A phenylalanine on a loop just ahead of a strand is the landmark of this site, with several side chains of the starting nanobody (VHH) gathered around it. It belongs to the target, a VRR-NUC domain containing protein from an uncultured Caudovirales phage.

Target sequence: MVPVPTSYQAKSDYLQNNLLILRMRESQIQSQIIHWLEKEGWLVVKIIQTNKNGWPDLQIHKLGVTIFIEVKSENGIVSELQRYRHKQLTEAGFFVFITKSLKELQHEFITISEKLRQQRLVGNLN

Starting nanobody: EVQLVESGGGVVQPGGSLRLSCAASGSFFDVLYTAWYRQAPGKQRELVALINTAGRTISADSVKGRFTISRVNAKDTVYLQMNSLRPEDTALYYCYMQAYGSSGYRHYWGQGTLVTVSS

Here is the predicted structure of the unmutated complex.
């Protein structure tokens, strides 16, 4: 319910503000996802900077399983560079999930085994 | 557009085996992964197994050792071999694929194939 601006300068400011709000929402969604994944026992790595543009936002690890997660807001667009990276990661044998919300991720996410059995397995490798 | 067609469901006795197939057709590119889900009456849908085009697989702990997801060569067909079936495996089994299409990435679902394990 943000009013539509009526002047050229107000339209420019309006567009810039909406772009900022979109990026804040992705950060909020990402934070919710990180918290939930850590609660579920994953080691979560948030990717800040790499030598590869278009890299997914998160890498997560549990019991020898690594998954990449691209987080987008509802209005977020997966760029062509991100698409190319997802293809490269898939060809390298990794899973890539794209999600727009914690709820979407929870609905489609893999449940990796009971905590006690997986922790017992890890202990045996020592 | 994109269609996922499951087959291979049916009625089987405990300890039996079934092989489900999921054939993908239509205009899609750069498959991220293909998966099997199942939904038993009164329960939420759950992931059973997933596979990517590099052949990497992950299976749910409840089916590990009994179910094997696979793909054949470079085909757009994915299988679920279900061995040592139990009554609790009774469910509607759905094929799912996340892939890129002409308008970005998409989630594709099949209609489901029913597996009933009963004496």
């Amino acid at each position: 319910m943000v009013p539509v601006p009526t002047s050229y300068q107000a339209k420019s400011d309006y567009l810039q503000n909406n772009l900022l709000i979109l990026r804040m929402r992705e950060s909020q969604i990402q934070s919710q996802i990180i918290h939930w994944l850590e609660k579920e026992g994953w080691l979560v790595v948030k990717i800040i900077q790499t030598n590869k543009n278009g890299w997914p936002d998160l890498q997560i690890h549990k019991l020898g399983v690594t998954i990449f997660i691209e987080v987008k807001s509802e209005n977020g667009i997966v760029s062509e560079l991100q698409r190319y990276r997802h293809k490269q990661l898939t060809e390298a044998g990794f899973f890539v999930f794209i999600t727009k919300s914690l709820k979407e991720l929870q609905h489609e996410f893999i449940t990796i085994s009971e905590k006690l059995r997986q922790q017992r397995l890890v202990g045996n490798l020592n | 557009e994109v269609q996922l067609v499951e087959s291979g469901g049916g009625v089987v006795q405990p300890g039996g085996s079934l092989r489900l197939s999921c054939a993908a057709s239509g205009s899609f590119f750069d498959v991220l992964y293909t998966a099997w889900y199942r939904q038993a009456p009164g329960k939420q849908r759950e992931l059973v197994a997933l596979i990517n085009t590099a052949g990497r697989t992950i299976s749910a702990d409840s089916v590990k050792g009994r179910f094997t997801i696979s793909r054949v060569n470079a085909k757009d067909t994915v299988y679920l071999q279900m061995n040592s079936l139990r009554p609790e495996d009774t469910a509607l089994y759905y094929c799912y694929m996340q892939a890129y299409g002409s308008s970005g990435y998409r989630h594709y679902w099949g209609q489901g194939t029913l597996v009933t394990v009963s004496s």

Every structure and outcome here is a computed prediction, with nothing measured at the bench. Numbering runs sequentially along each chain, without an antibody scheme, and substitutions are always in the binder.

That phenylalanine is target F95, and binder Y33 in CDR1 and L50, N52, R56 and I58 in CDR2 all lie against it. Nearby target helices carry basic R83 and K87 and acidic E104 and E108. Each mutant is built on and compared with the working design, meaning the best so far, initially the starting nanobody.

With D30E+I51L+N52Q, predicted binding goes down. In CDR1, D30 forms salt bridges with target R83 and K87, whereas the longer E30 only grazes K87. In CDR2, L51 gives up a faint contact with target F95, and Q52 keeps the hydrogen bond to the target F94 backbone but stops packing against F95. The nanobody also shifts. Added length may spoil the fit of the two polar side chains, but no single substitution can be blamed.

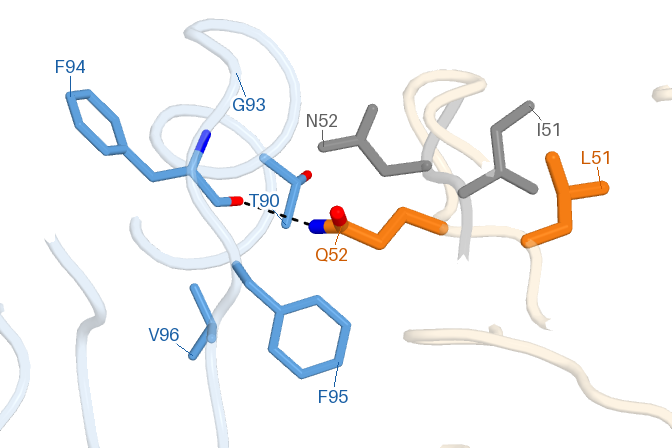
N52Q+I51L near target T90, F94 and F95, with old side chains in gray, new ones in orange and target residues in blue. The close-ups each come from a single predicted structure, whose polar contacts are dashed; the text follows the consensus of the predictions, so the two can differ.

V31L+A54V comes out far worse than the working design in the prediction. V31 in CDR1 only brushes target T90, and A54 in CDR2 lightly meets target T90, E91 and G93. With both enlarged, the nanobody can no longer be placed with confidence. Crowding is a reasonable guess, though there is no reliable structure to check it against.

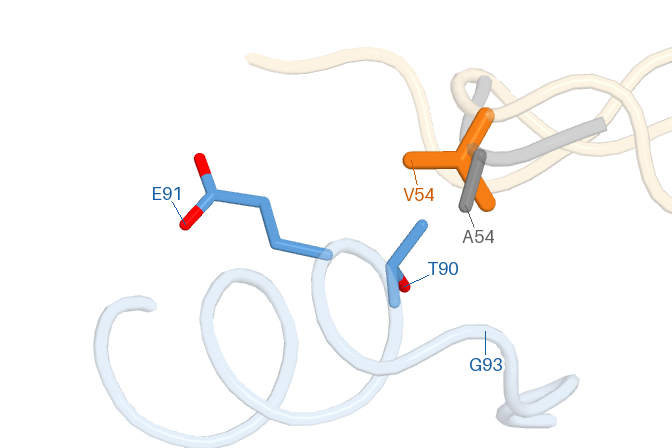
A54V beside target T90, E91 and G93.

For Y105S, the computed verdict is detrimental. This CDR3 position packs against target I98 as either tyrosine or serine, while elsewhere some contacts form and binder D30 stops packing against target K87. The contacts don't clearly explain the drop, although serine offers much less surface to bury than an aromatic ring.

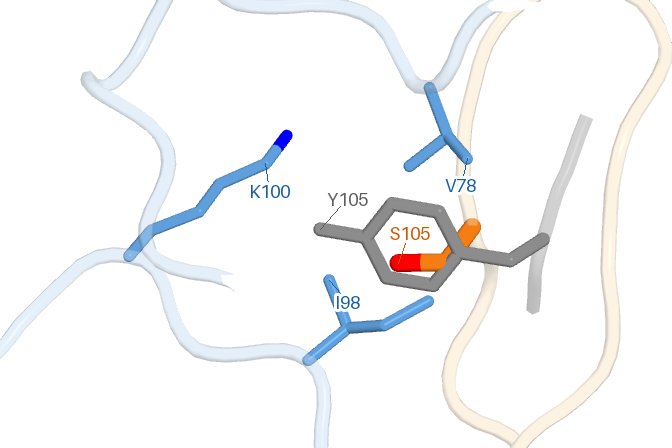
Y105S with target V78, I98 and K100.

L50M is predicted to be neutral for binding. The CDR2 leucine rests on target F95, and methionine reaches F97 too. Either hydrophobic side chain seems to suit these rings, and with no clear gain, the leucine stays.

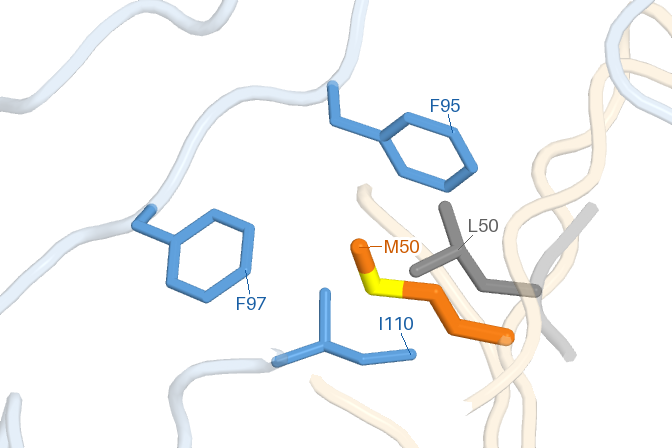
L50M with target F95, F97 and I110.

With Y33V, modelled engagement of the target weakens. The CDR1 tyrosine spans target F95 and F97, but valine reaches only F97. A short, branched side chain probably covers too little of this aromatic patch, and new CDR2 contacts with target T90 don't make up the difference.

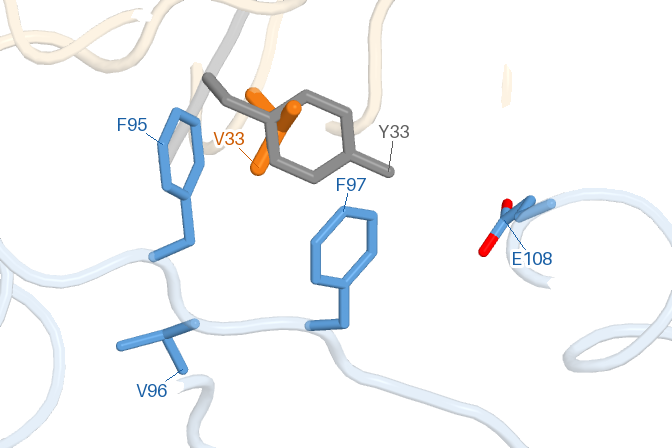
Y33V facing target F95, V96, F97 and E108.

The Y96L mutant is expected to bind about as well as the working design. Y96, at the base of CDR3, only skims target E108, and leucine makes no lasting contact, so there seems to be little to lose. The starting nanobody remains the working design.

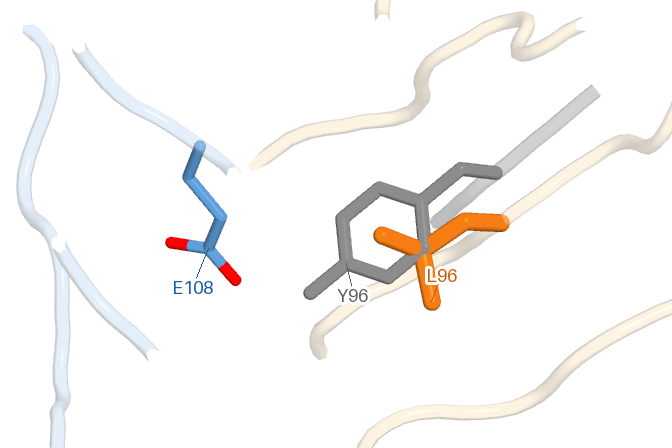
Y96L near target E108.

After I58L, predicted binding moves up. The CDR2 isoleucine lies against target F95 and I110; leucine keeps F95 and trades I110 for V65. Binder N52 also picks up target T90, while binder D30 loses its packing against target K87. Moving the branch one carbon outward may fit this hydrophobic patch better. L58 joins the working design.

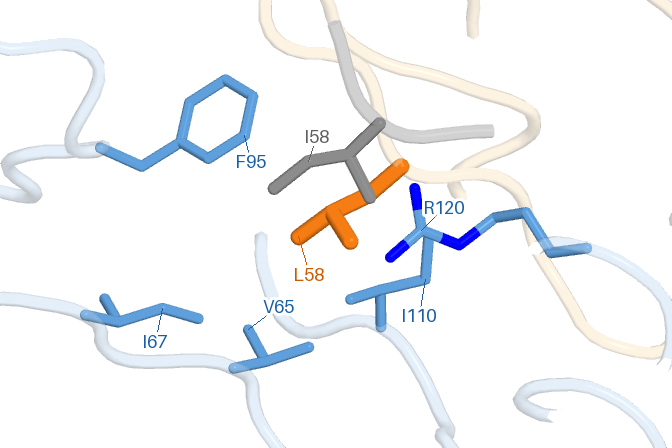
I58L among target V65, I67, F95 and I110.

Set against that working design, N52I+Y100Q is computed to be far worse. Binder N52 normally hydrogen bonds to the target F94 backbone and touches T90 and F95. Y100 in CDR3 lies against target V78 and R83 and hydrogen bonds to H86. The mutant has no dependable placement on the target. Isoleucine cannot make a side-chain hydrogen bond and glutamine lacks the ring, so either loss, or both, could be responsible.

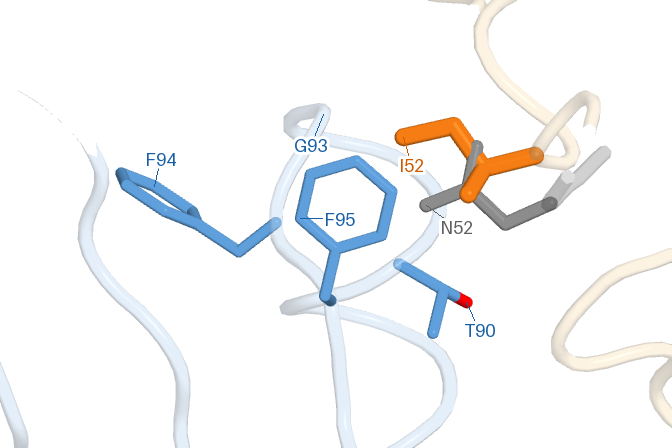
N52I beside target T90, G93, F94 and F95.

The model judges Y33W+Q98R beneficial. In CDR1, W33 keeps the packing against target F95 and F97, extends to E108 and hydrogen bonds to the V96 backbone. An indole plausibly suits this spot because it combines a broad face with an NH donor. In CDR3, R98 retains the glutamine's hydrogen bond to the target I98 backbone. Elsewhere, binder H107 gains a hydrogen bond to target E104, and binder Y100 lets go of target V78 and H86. The contacts point toward the tryptophan, but this mutant cannot separate the two substitutions. Both are carried forward.

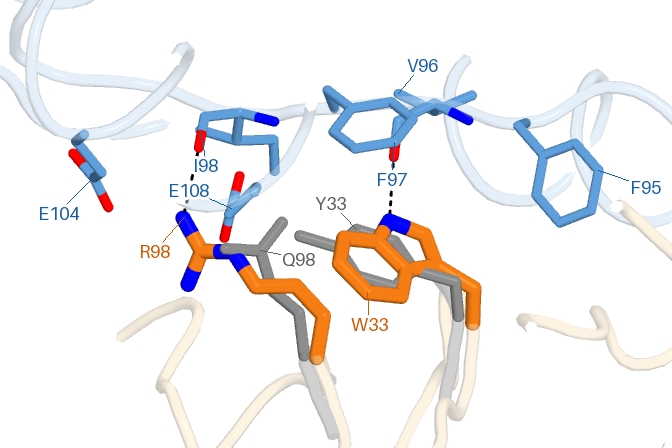
Y33W+Q98R with target F95, V96, F97, I98 and E108.

Y100S+R106E+H107K, all in CDR3, is favorable for predicted binding. Binder K107 forms a salt bridge with target E104 where histidine offered a hydrogen bond and packing. Binder S100 keeps only a trace of the tyrosine's contact with target R83, and position 106 has no stable partner before or after. Framework Y37 also gains a hydrogen bond to the backbone of the target's own H107, and framework L47 reaches target E108. The new charge pair is an appealing explanation, but the credit belongs to the set, and all three enter the working design.

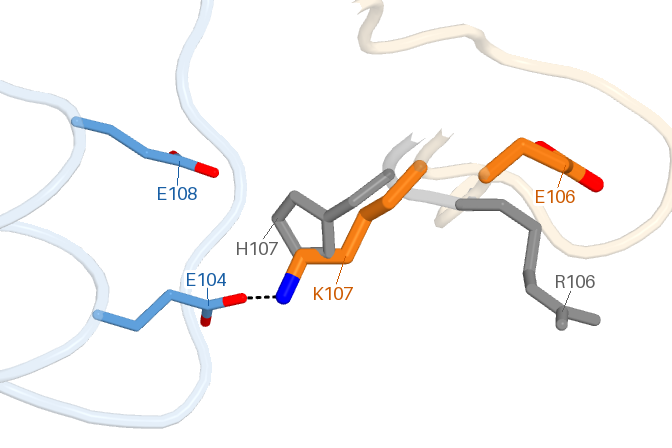
H107K+R106E near target E104 and E108.

With W33F+S102Q+S103K, computed engagement falls off. Binder F33 still covers target F95 and F97, but it no longer reaches E108 and has no donor for the V96 backbone. In CDR3, Q102 and K103 make no lasting contact, and the backbone hydrogen bonds from binder positions 101 and 102 to target R83 disappear. The cost could come from either loop.

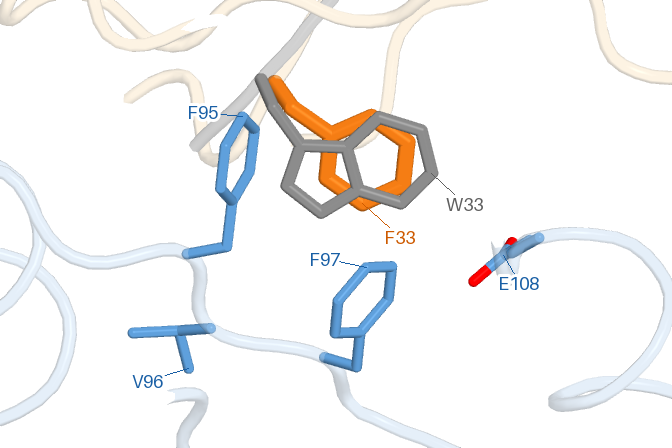
W33F against target F95, V96, F97 and E108.

The W33Y mutant is predicted to bind worse. Tyrosine stays on target F95 and F97 and hydrogen bonds to E108, but loses the packing against E108 and the bond to the V96 backbone. This single reversion shows that tryptophan itself contributes in the working design, probably through its larger ring and the placement of its NH.

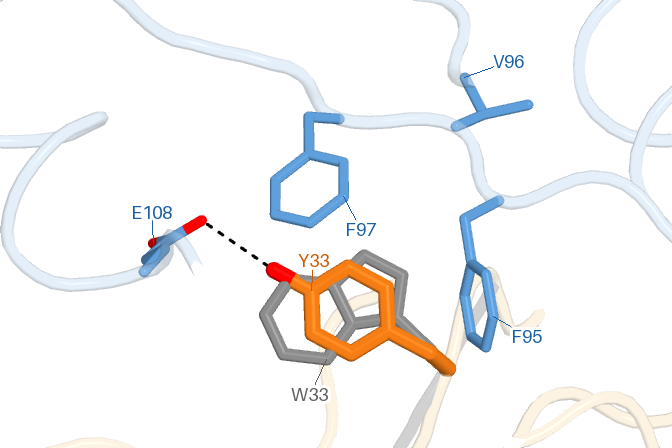
W33Y with target F95, V96, F97 and E108.

N52S+L58M moves modelled binding neither up nor down. In CDR2, S52 still touches target F95 but drops the hydrogen bond to the F94 backbone. Binder L58 by now sits on target F95 and I112, and methionine adds I67 and I110. A loss and a gain may cancel, or both may be minor. The working design keeps N52 and L58.

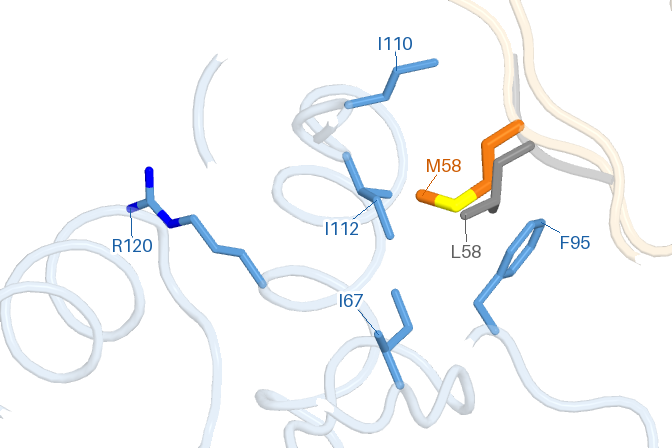
L58M among target I67, F95, I110 and I112.

Compared with the working design, K107R fares worse in the model. Both CDR3 side chains form the salt bridge with target E104, so charge pairing doesn't explain it. The losses appear elsewhere: binder L32 leaves target H86, binder Y37 loses its bond to the target H107 backbone, and binder L47 leaves target E108. The bulkier guanidinium may subtly disturb how these neighbors sit.

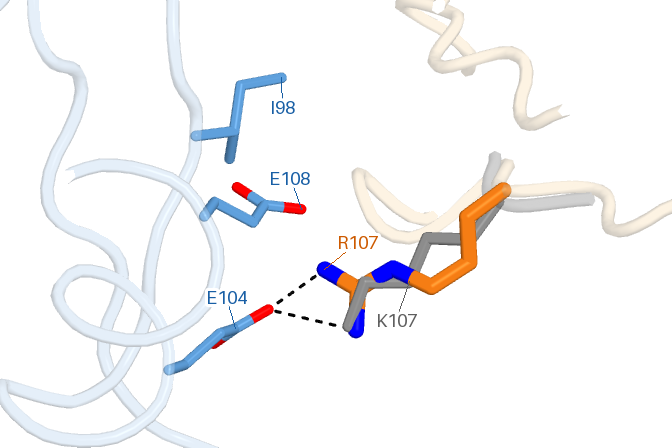
K107R near target I98, E104 and E108.

On W33Y+R56S+R98E, the predicted verdict is detrimental. Binder Y33 keeps only the packing against target F95 and F97. Binder R98, which in the working design both hydrogen bonds to the target I98 backbone and pairs with E108, becomes a glutamate that scarcely meets I98. In CDR2, S56 removes a close approach of like charges with target R120 and bonds to the G93 backbone, yet the mutant as a whole shifts and loses ground. An acid near target E108 is plausibly repelled, but W33Y is already harmful alone, so the effects of the other two remain unresolved. None is kept.

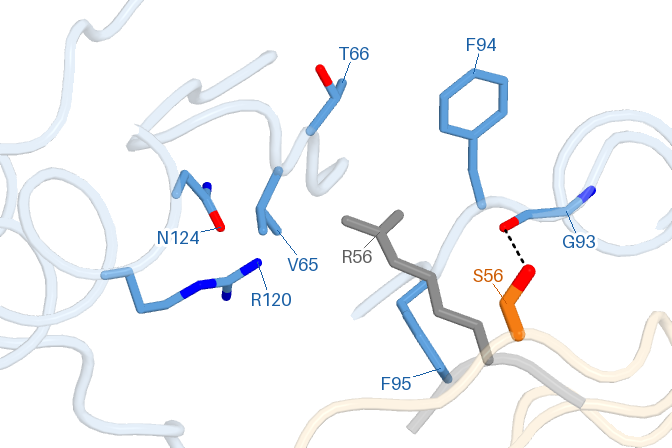
R56S with target G93, F94, F95 and R120.

The best design overall is Y33W+I58L+Q98R+Y100S+R106E+H107K. It is predicted to bind far better than the starting nanobody, and its interface is modelled with confidence.

Final sequence: EVQLVESGGGVVQPGGSLRLSCAASGSFFDVLWTAWYRQAPGKQRELVALINTAGRTLSADSVKGRFTISRVNAKDTVYLQMNSLRPEDTALYYCYMRASGSSGYEKYWGQGTLVTVSS

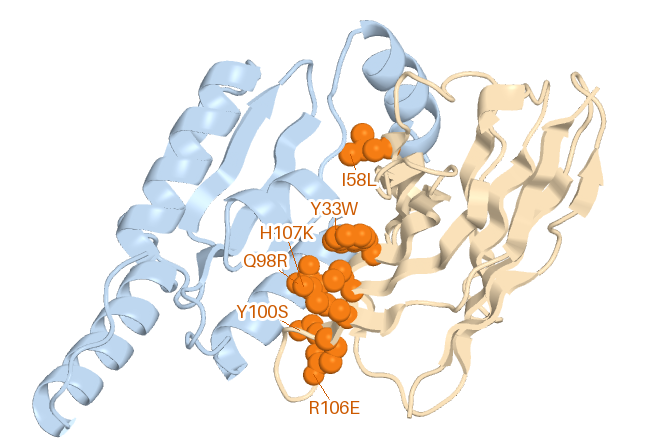
The whole final complex, with the target in pale blue, the binder in pale orange and side chains that differ from the start as orange spheres.

What the predictions favor against this target is broad hydrophobic cover over F95 and F97, combined with hydrogen bonds to the adjacent backbone. Tryptophan at binder position 33 supplies both, outperforming tyrosine, which in turn beats valine. Around it, leucine or methionine serves at binder position 50, and leucine is preferred to isoleucine at 58. Binder N52 and R98 bond to the target backbone at F94 and I98, although serine at 52 is tolerated alongside M58.

For the charged helices, the predictions favor complementary partners: binder K107 opposite target E104, binder R98 opposite target E108, and binder D30 opposite target K87. In CDR3, tyrosine does better than serine at 105, while the backbone at 101 and 102 holds target R83. The clearest things to avoid in the binder are a smaller side chain at 33, serine at 105 and arginine at 107. V31L+A54V and N52I+Y100Q give the steepest predicted losses, though that warning applies to each pair, since their members are not tested alone.